The target was an acyl carrier protein from Streptomyces, a member of the family of small proteins that ferry growing acyl chains between enzymes. The site lay on a surface loop and its neighboring helices, and the binder was a nanobody, numbered here sequentially along its chain. Every structure and binding effect below was computed, and however plausible, none was measured.

Target sequence: MSQDTTVRAAGTGDDASSGAIVTDVMVTITGLPPEVCARPTAALANDLGVDSLQLLEIVETLQGRLGIVVADEVTARVRSVADLQDAVARLMAPAS

Starting nanobody: EVQLVESGGGLVQAGGSLRLSCVASGINISGANLAWYRQPPGNERDWVATINSRVTLYADSVKGRFTVSRDNAKNTLYLQMNSLEPEDTATYYCWDVRRKIWGQGTLVTVSS

Modelled complex:
């Protein structure tokens, strides 16, 4: 019984939110400060120095921590922090 | 035990320069993930700059004016601050990102 959560951004994810977990995983894998890892406009490769192995590590860790499956084609489209945050948020939304 | 100790703060006129130091003990800074933060009076802590083995990054507000560097022989992280502005007034902290260890801070006051 899925339901459209039009207030999802206002109430969903405030605590151990998917965005907070994405930031924490990125800090752990990259060693960059949380303020840097949470900047939506930052390019993963060009701005943060995230190579393909680190991106794979980030995605695999998120899959384990959040219980989600990130398809290879989704991973291939991720370029920025916002892309990663949005991909995870979309994958989490139907679970509610 | 890991410790970070900042020094070099003081009172400076707008347009001036200061160099801050962060002396580390208990770790080797050459492989560390280090950052500078600042806390303006009455405000929250803001990220300023970071350095690790892959990148050196700056907040937009300080880019082109501040430079972070390391001296591995002295186990010291530096923040060279040029063209200082009154809004740079803050307590500056050194932070080890992975260990989540803060220094005690050094106060920088920029007068107009």
């Amino acid at each position: 019984m899925s339901q459209d959560t039009t207030v999802r951004a206002a109430g969903t994810g405030d605590d151990a939110s998917s965005g907070a977990i994405v930031t924490d995983v990125m800090v752990t894998i990259t060693g960059l400060p949380p303020e840097v890892c949470a900047r939506p406009t930052a390019a993963l490769a060009n701005d943060l120095g995230v190579d393909s192995l680190q991106l794979l590590e980030i995605v695999e860790t998120l899959q384990g921590r959040l219980g989600i499956v990130v398809a290879d084609e989704v991973t291939a489209r991720v370029r920025s922090v916002a892309d990663l945050q949005d991909a995870v948020a979309r994958l989490m939304a139907p679970a509610s | 035990e890991v410790q970070l100790v900042e020094s070099g703060g003081g009172l400076v006129q707008a347009g001036g320069s200061l160099r801050l130091s962060c002396v580390a003990s208990g770790i080797n800074i050459s492989g560390a993930n280090l950052a500078w933060y600042r806390q303006p009076p009455g405000n929250e802590r803001d990220w300023v700059a970071t350095i690790n083995s892959r990148v050196t990054l700056y907040a937009d507000s300080v880019k082109g004016r501040f430079t972070v560097s390391r001296d591995n022989a002295k186990n010291t992280l530096y923040l060279q601050m040029n063209s200082l502005e009154p809004e740079d007034t803050a307590t500056y902290y050194c932070w080890d990102v992975r260990r989540k260890i803060w220094g005690q801070g050094t106060l920088v006051t920029v007068s107009s």

In the starting model, the nanobody's CDR loops and framework residue W47 gathered around the target's G31, P33 and P34. Polar contacts bordered this patch: binder Y37 hydrogen-bonded to target E35, while binder R54 and D60 formed salt bridges with target D51 and R39, respectively. Each design was built from, and compared with, the best so far, called the incumbent.

## Design 1: I29V, T50S, R98L

Binder I29, in CDR1, had no stable contact with the target. T50, in CDR2, rested on target P33, and R98, in CDR3, lay against target G31 and hydrogen-bonded to the backbone of T28.

What these changes did to predicted binding was strengthen it greatly, and this design became the incumbent. V29 stayed off the interface, S50 still met P33, and L98 traded the hydrogen bond for packing against T28 and G31. Binder N52 also gained contact with target L32, and V55 with L32 and L48. Closer nonpolar packing may explain the gain, though no single change could be credited.

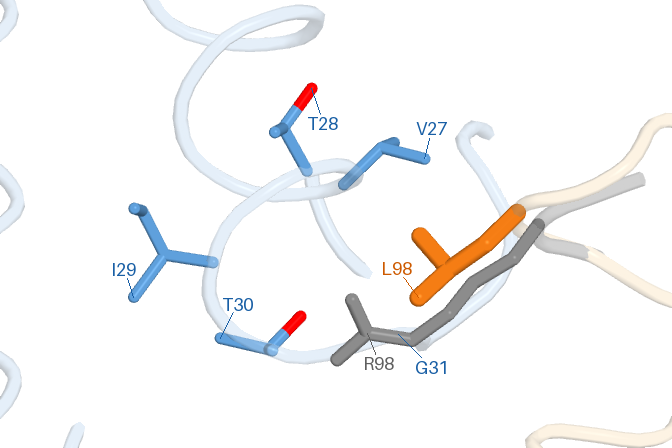
R98L is shown beside target V27 through G31, with the old side chain gray, the new one orange and the target's residues blue. These views use one predicted model apiece and draw its polar contacts as dashes; a bond that most other predictions lack is treated as absent in the text.

## Design 2: V55T, W95R, L98G

Binder V55, in CDR2, sat against target L32 and L48. In CDR3, W95 covered target P33 and P34, and L98 touched T28 and G31.

For binding to the target, the set was predicted to be highly detrimental. No reliable placement of the nanobody emerged. Each change made a nonpolar contact more polar or removed its side chain, so any of them could have been costly.

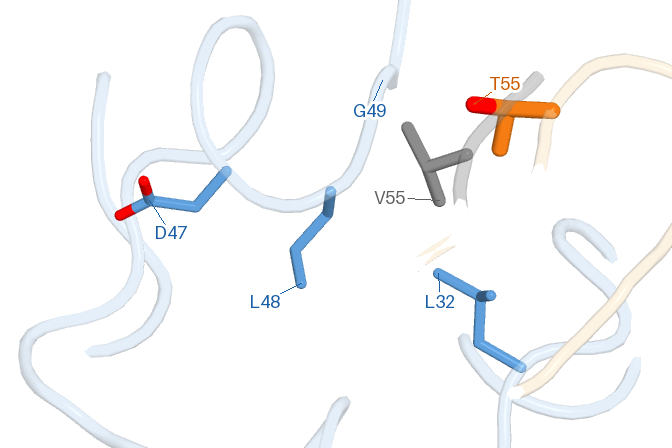
V55T is shown with target L32, D47, L48 and G49.

## Design 3: N33P, S50T, L98R

Binder N33, in CDR1, lay against target G31. The other changes restored starting residues where S50 touched target P33 and L98 touched T28 and G31.

In terms of modelled binding, this made the nanobody far inferior to the incumbent. Binder P33 and T50 kept their predecessors' contacts, and R98 hydrogen-bonded to the backbone of target T28 and I29. However, binder N52 and V55 lost their packing on target L32, which suggested that the hydrogen bonds were a poor exchange for covering that leucine.

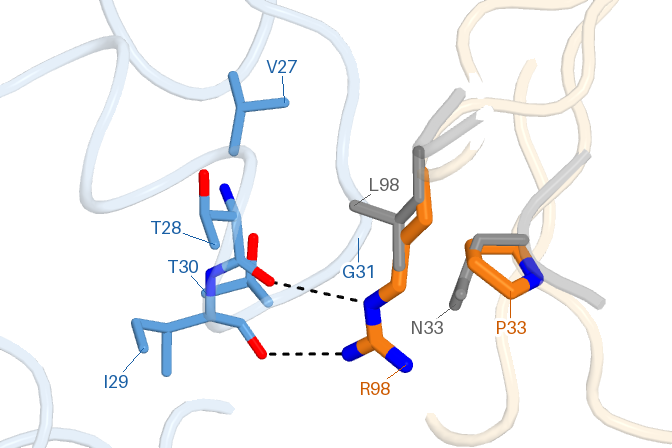
L98R and N33P are shown with target V27 through G31.

## Design 4: V29I, N33P, L57K

Binder V29 had no lasting target contact, N33 met target G31, and L57, in CDR2, leaned on target L32 and V36.

What this variant did to expected binding, relative to the incumbent, was reduce it sharply. Its position on the target was uncertain. Lysine would bring a charge to a greasy patch, and proline might have distorted CDR1.

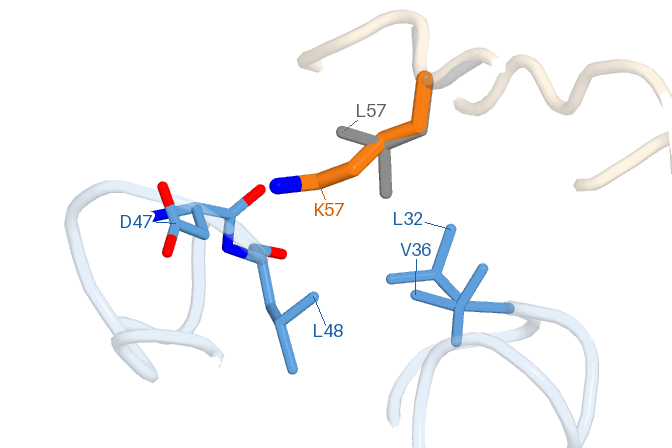
L57K is shown near target L32, V36, D47 and L48, with the variant laid onto the earlier design's pose.

## Design 5: V29I, S50T, L57N

The same noncontacting V29 was changed, along with binder S50, on target P33, and binder L57, on target L32 and V36.

The variant was predicted to bind much worse. I29 remained away from the target, and T50 stayed on P33. N57 kept V36 and hydrogen-bonded to target R39 and the D47 backbone, but no longer touched L32. Binder R54 added a hydrogen bond to the target's G49 backbone. Polar groups must shed water to pair up, so these bonds may have earned little, although the two reversions could also have mattered.

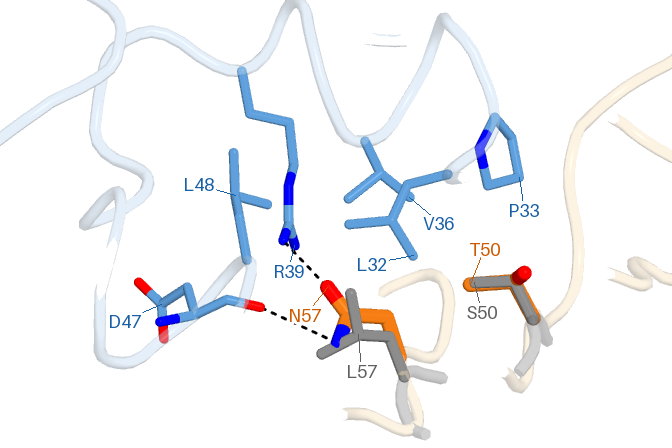
L57N and S50T are shown with target L32, P33, V36, R39, D47 and L48.

## Design 6: N33S, N52I, R54A

Binder N33 touched target G31. In CDR2, N52 hydrogen-bonded to the target's T30 backbone and packed against L32, while R54 paired with D51 and both touched and hydrogen-bonded to Q54.

What the changes did to computed binding was weaken it severely. No dependable complex was found. Isoleucine and alanine side chains cannot form hydrogen bonds or salt bridges, so CDR2 probably lost its polar anchors.

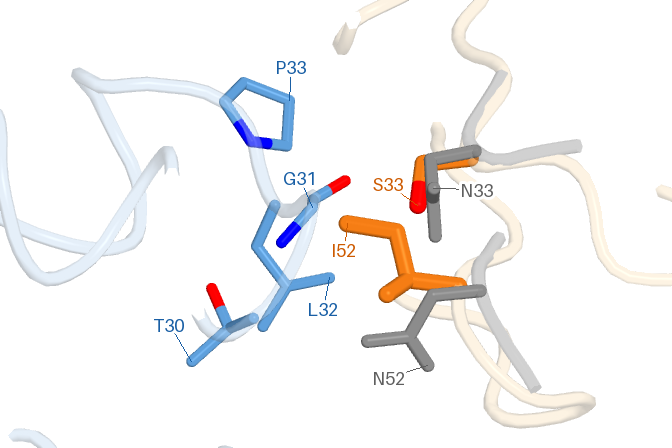
N52I and N33S are shown by target T30 through P33, with the variant overlaid on the earlier design's pose.

## Design 7: N33G, S50T, V97I

Binder N33 and S50 contacted target G31 and P33, respectively. V97, in CDR3, lay along target G31, L32 and P33.

For predicted binding, the combination was strongly detrimental. The nanobody had no trustworthy docked position. T50 and I97 each added a methyl group next to target P33, so crowding was one possible cause.

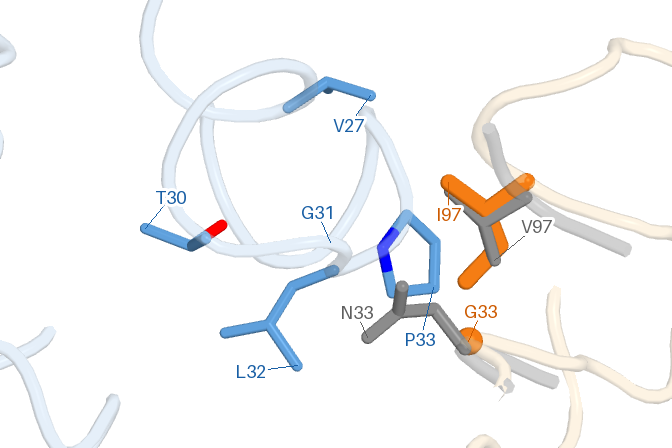
V97I and N33G are shown with target V27, T30, G31, L32 and P33.

## Design 8: N33Q, A35W, L57H

In CDR1, binder N33 met target G31 and A35 only grazed target P33. Binder L57 rested on target L32 and V36.

These changes presumably left the binder far inferior to the incumbent, as modelled. No convincing arrangement was obtained. Tryptophan may have been too bulky for alanine's space, and histidine was a more polar partner for the target's aliphatic side chains.

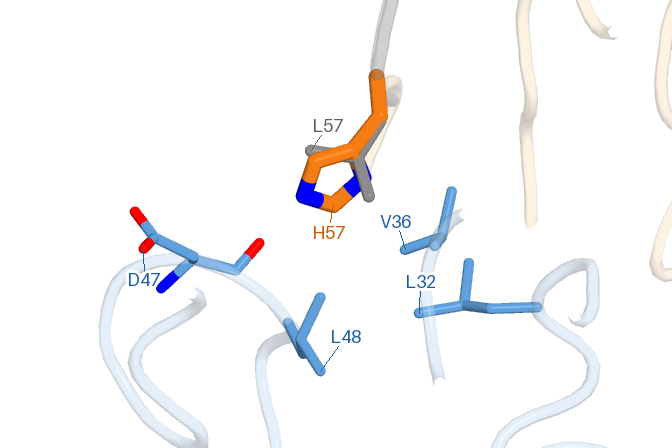
L57H is shown near target L32, V36, D47 and L48, with the variant placed on the earlier design's pose.

## Design 9: V55K, L57N, L98T

Binder V55 covered target L32 and L48, L57 covered L32 and V36, and L98 covered T28 and G31.

Relative to the incumbent, this variant greatly reduced predicted binding. Its binding mode could not be established. All the replacements were charged or polar, which likely weakened the hydrophobic contact around target L32.

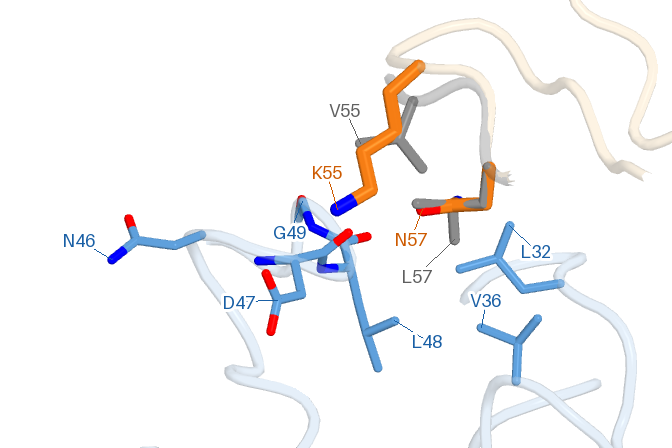
V55K and L57N are shown with target L32, V36 and N46 through G49, the variant laid onto the earlier design's pose.

## Design 10: N28S, N33G, L57V

Binder N28, in CDR1, made no consistent target contact. N33 lay on target G31, and L57 on target L32 and V36.

This variant was predicted to bind better, and it became the incumbent. S28 stayed off the interface, G33 only brushed G31, and V57 kept V36 but gave up L32. Binder R54 gained a hydrogen bond to the target's G49 backbone. Smaller residues may have let the loops settle, but the contacts did not clearly explain the gain, since design 5 had that bond too. Glycine at 33, also present in design 7, was evidently acceptable in this combination.

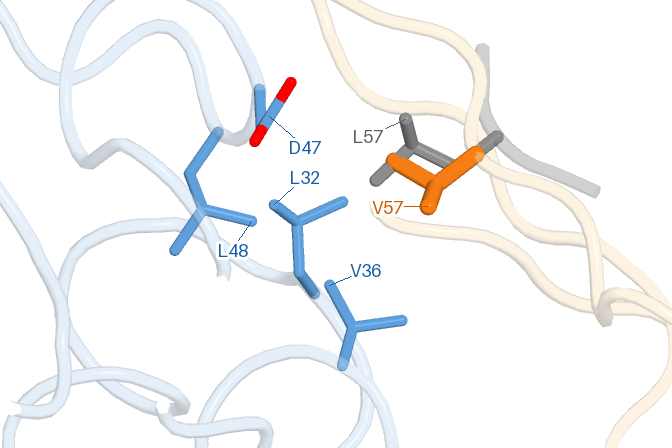
L57V is shown with target L32, V36, D47 and L48.

## Design 11: I51M, R54G, V57T

In CDR2, binder I51 grazed target L32, and V57 touched V36. R54 packed against target G49, hydrogen-bonded to its backbone and to Q54, and formed the salt bridge with D51.

What this set did to predicted binding was weaken it drastically. No credible pose resulted. Glycine removed the side chain behind that polar network, a likely cost, while threonine put a hydroxyl where valine had met V36.

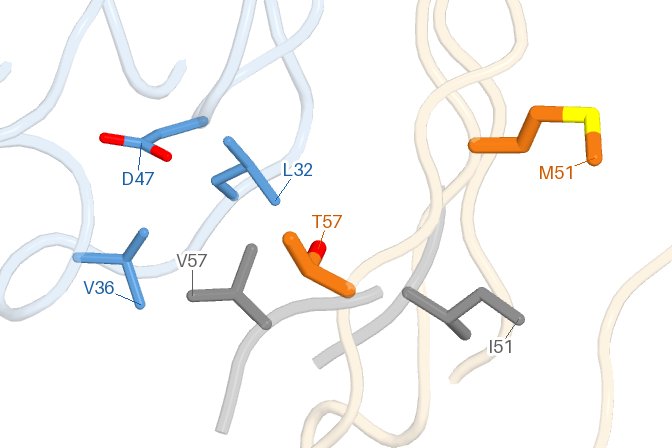
V57T and I51M are shown with target L32, V36 and D47.

## Design 12: A35Y, N52V, V55N

Binder A35 lightly touched target P33. N52 bonded to the target's T30 backbone and met L32, and V55 lay on L32 and L48.

For binding, these changes were computed to be very detrimental. The nanobody adopted a different pose. Y35 packed on target G31 and L32 and hydrogen-bonded to their backbone and that of V27. V52 touched G31, and N55 bonded to the I29 backbone. These new contacts apparently could not replace the original CDR2 fit.

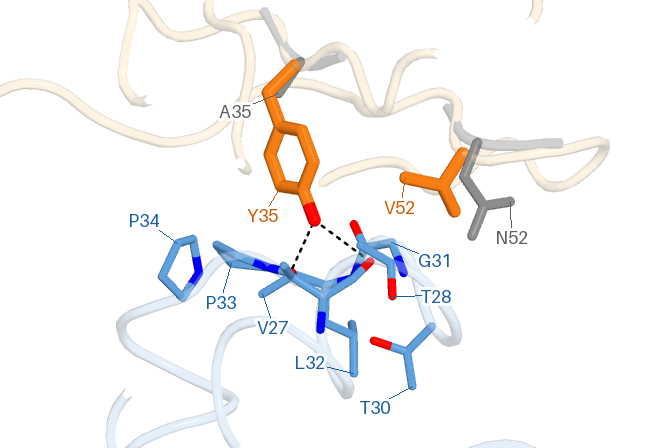
A35Y and N52V are shown with target V27, T28 and T30 through P34, the old binder laid onto the new pose.

## Design 13: L34D, I51V, R54Y

Binder L34, in CDR1, skimmed target G31, and I51 skimmed L32. R54 engaged target G49, D51 and Q54.

In terms of expected binding, the result was far inferior to the incumbent. The complex could not be modelled with confidence. Tyrosine lacked the charge to pair with D51, and aspartate at 34, a position that usually faces the nanobody's core, may have disturbed the fold.

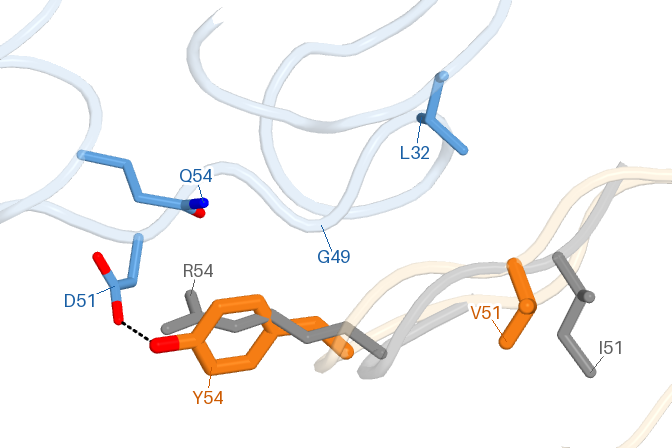
R54Y and I51V are shown with target L32, G49, D51 and Q54.

## Design 14: L34P, R54Y, V97T

Binder L34 had only slight contact with target G31. R54 held G49, D51 and Q54, and V97 spanned target G31 through P33.

What the variant did to modelled binding was reduce it greatly. The pose shifted, and binder P34 made no stable contact. Y54 packed on target G49 and D51 and hydrogen-bonded to D51, T97 moved to V27, and N52 bonded to the L48 backbone. Binder Y37 lost target E35, and S50 lost P33. Slipping off the central loop probably cost more than the new bonds returned.

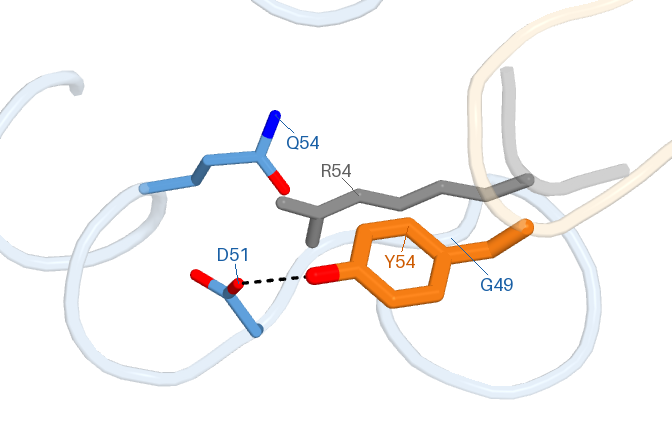
R54Y is shown with target G49, D51 and Q54.

## Design 15: G33D, V55I, L98T

Binder G33 brushed target G31, V55 contacted L32 and L48, and L98 contacted T28 and G31.

The variant was expected to bind far worse. It could not be placed reliably. Aspartate brought charge near an acidic target and threonine offered less nonpolar surface, so the conservative V55I was not necessarily responsible.

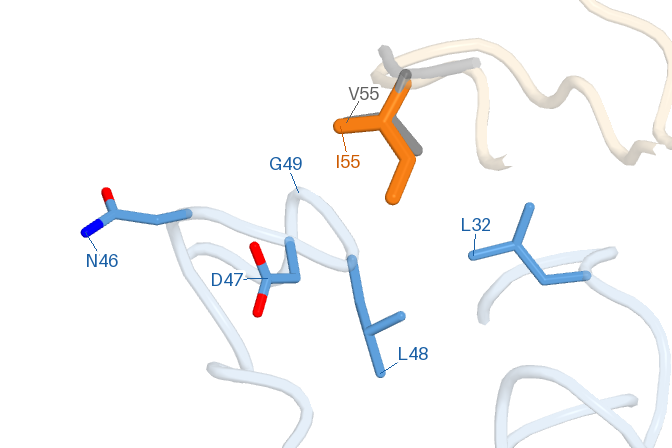
V55I is shown by target L32 and N46 through G49, with the variant superimposed on the earlier design's pose.

## Design 16: I51M, R54Y, L98Y

Binder I51 was in marginal contact with target L32. R54 engaged G49, D51 and Q54, and L98 lay on T28 and G31.

What these changes did to predicted binding was weaken it considerably. M51 had no persistent contact, Y54 only grazed G49 and Q54, and Y98 kept G31 but lost T28. The missing salt bridge and reduced packing plausibly contributed together.

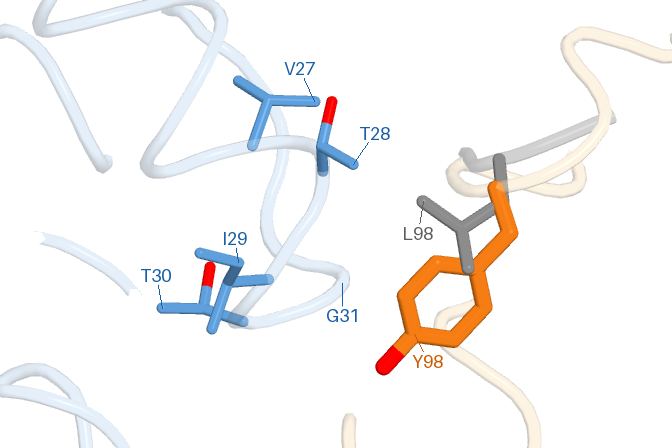
L98Y is shown with target V27 through G31.

## What the target wanted

The best overall was design 10, which carried N28S, I29V, N33G, T50S, L57V and R98L. Its interface was modelled with confidence, and it was predicted to bind far better than the start.

Final nanobody: EVQLVESGGGLVQAGGSLRLSCVASGISVSGAGLAWYRQPPGNERDWVASINSRVTVYADSVKGRFTVSRDNAKNTLYLQMNSLEPEDTATYYCWDVLRKIWGQGTLVTVSS

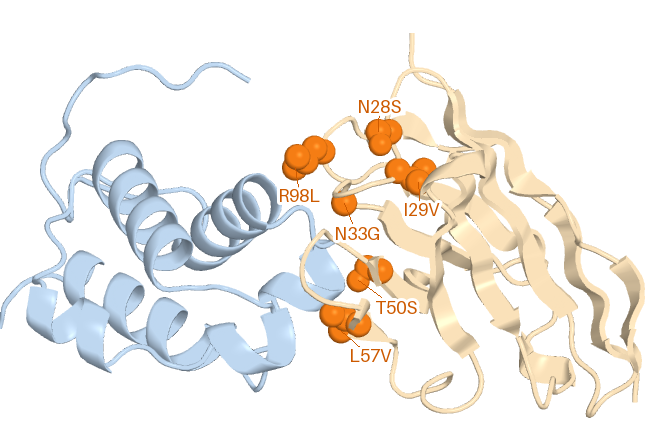
The final complex is shown with the target pale blue, the binder pale orange and the side chains that differ from the start as orange spheres.

The predictions favored nonpolar cover over the target's central loop and its neighbors. Binder W47 packed on target P33, E35 and V36, W95 on P34, and V97 on G31 through P33. Compact aliphatic side chains suited the flanks: V55 on target L32 and L48, V57 on V36, and L98 on T28 and G31. Small residues were favored at binder positions 33 and 50, with serine resting on target P33.

Around this patch, the models favored keeping particular polar partners: binder N52 for the target's T30 backbone, R54 for G49, D51 and Q54, Y37 for E35, and D60 for R39. W47, Y37 and D60 were never varied, so their value was inferred from contacts alone.

Because changes always came in groups, the cautions applied to combinations. The predictions disfavored designs that replaced binder N52 or R54, put bulky aromatics at 35, or brought polar or charged side chains to 55, 57, 95, 97 or 98, even when new hydrogen bonds appeared.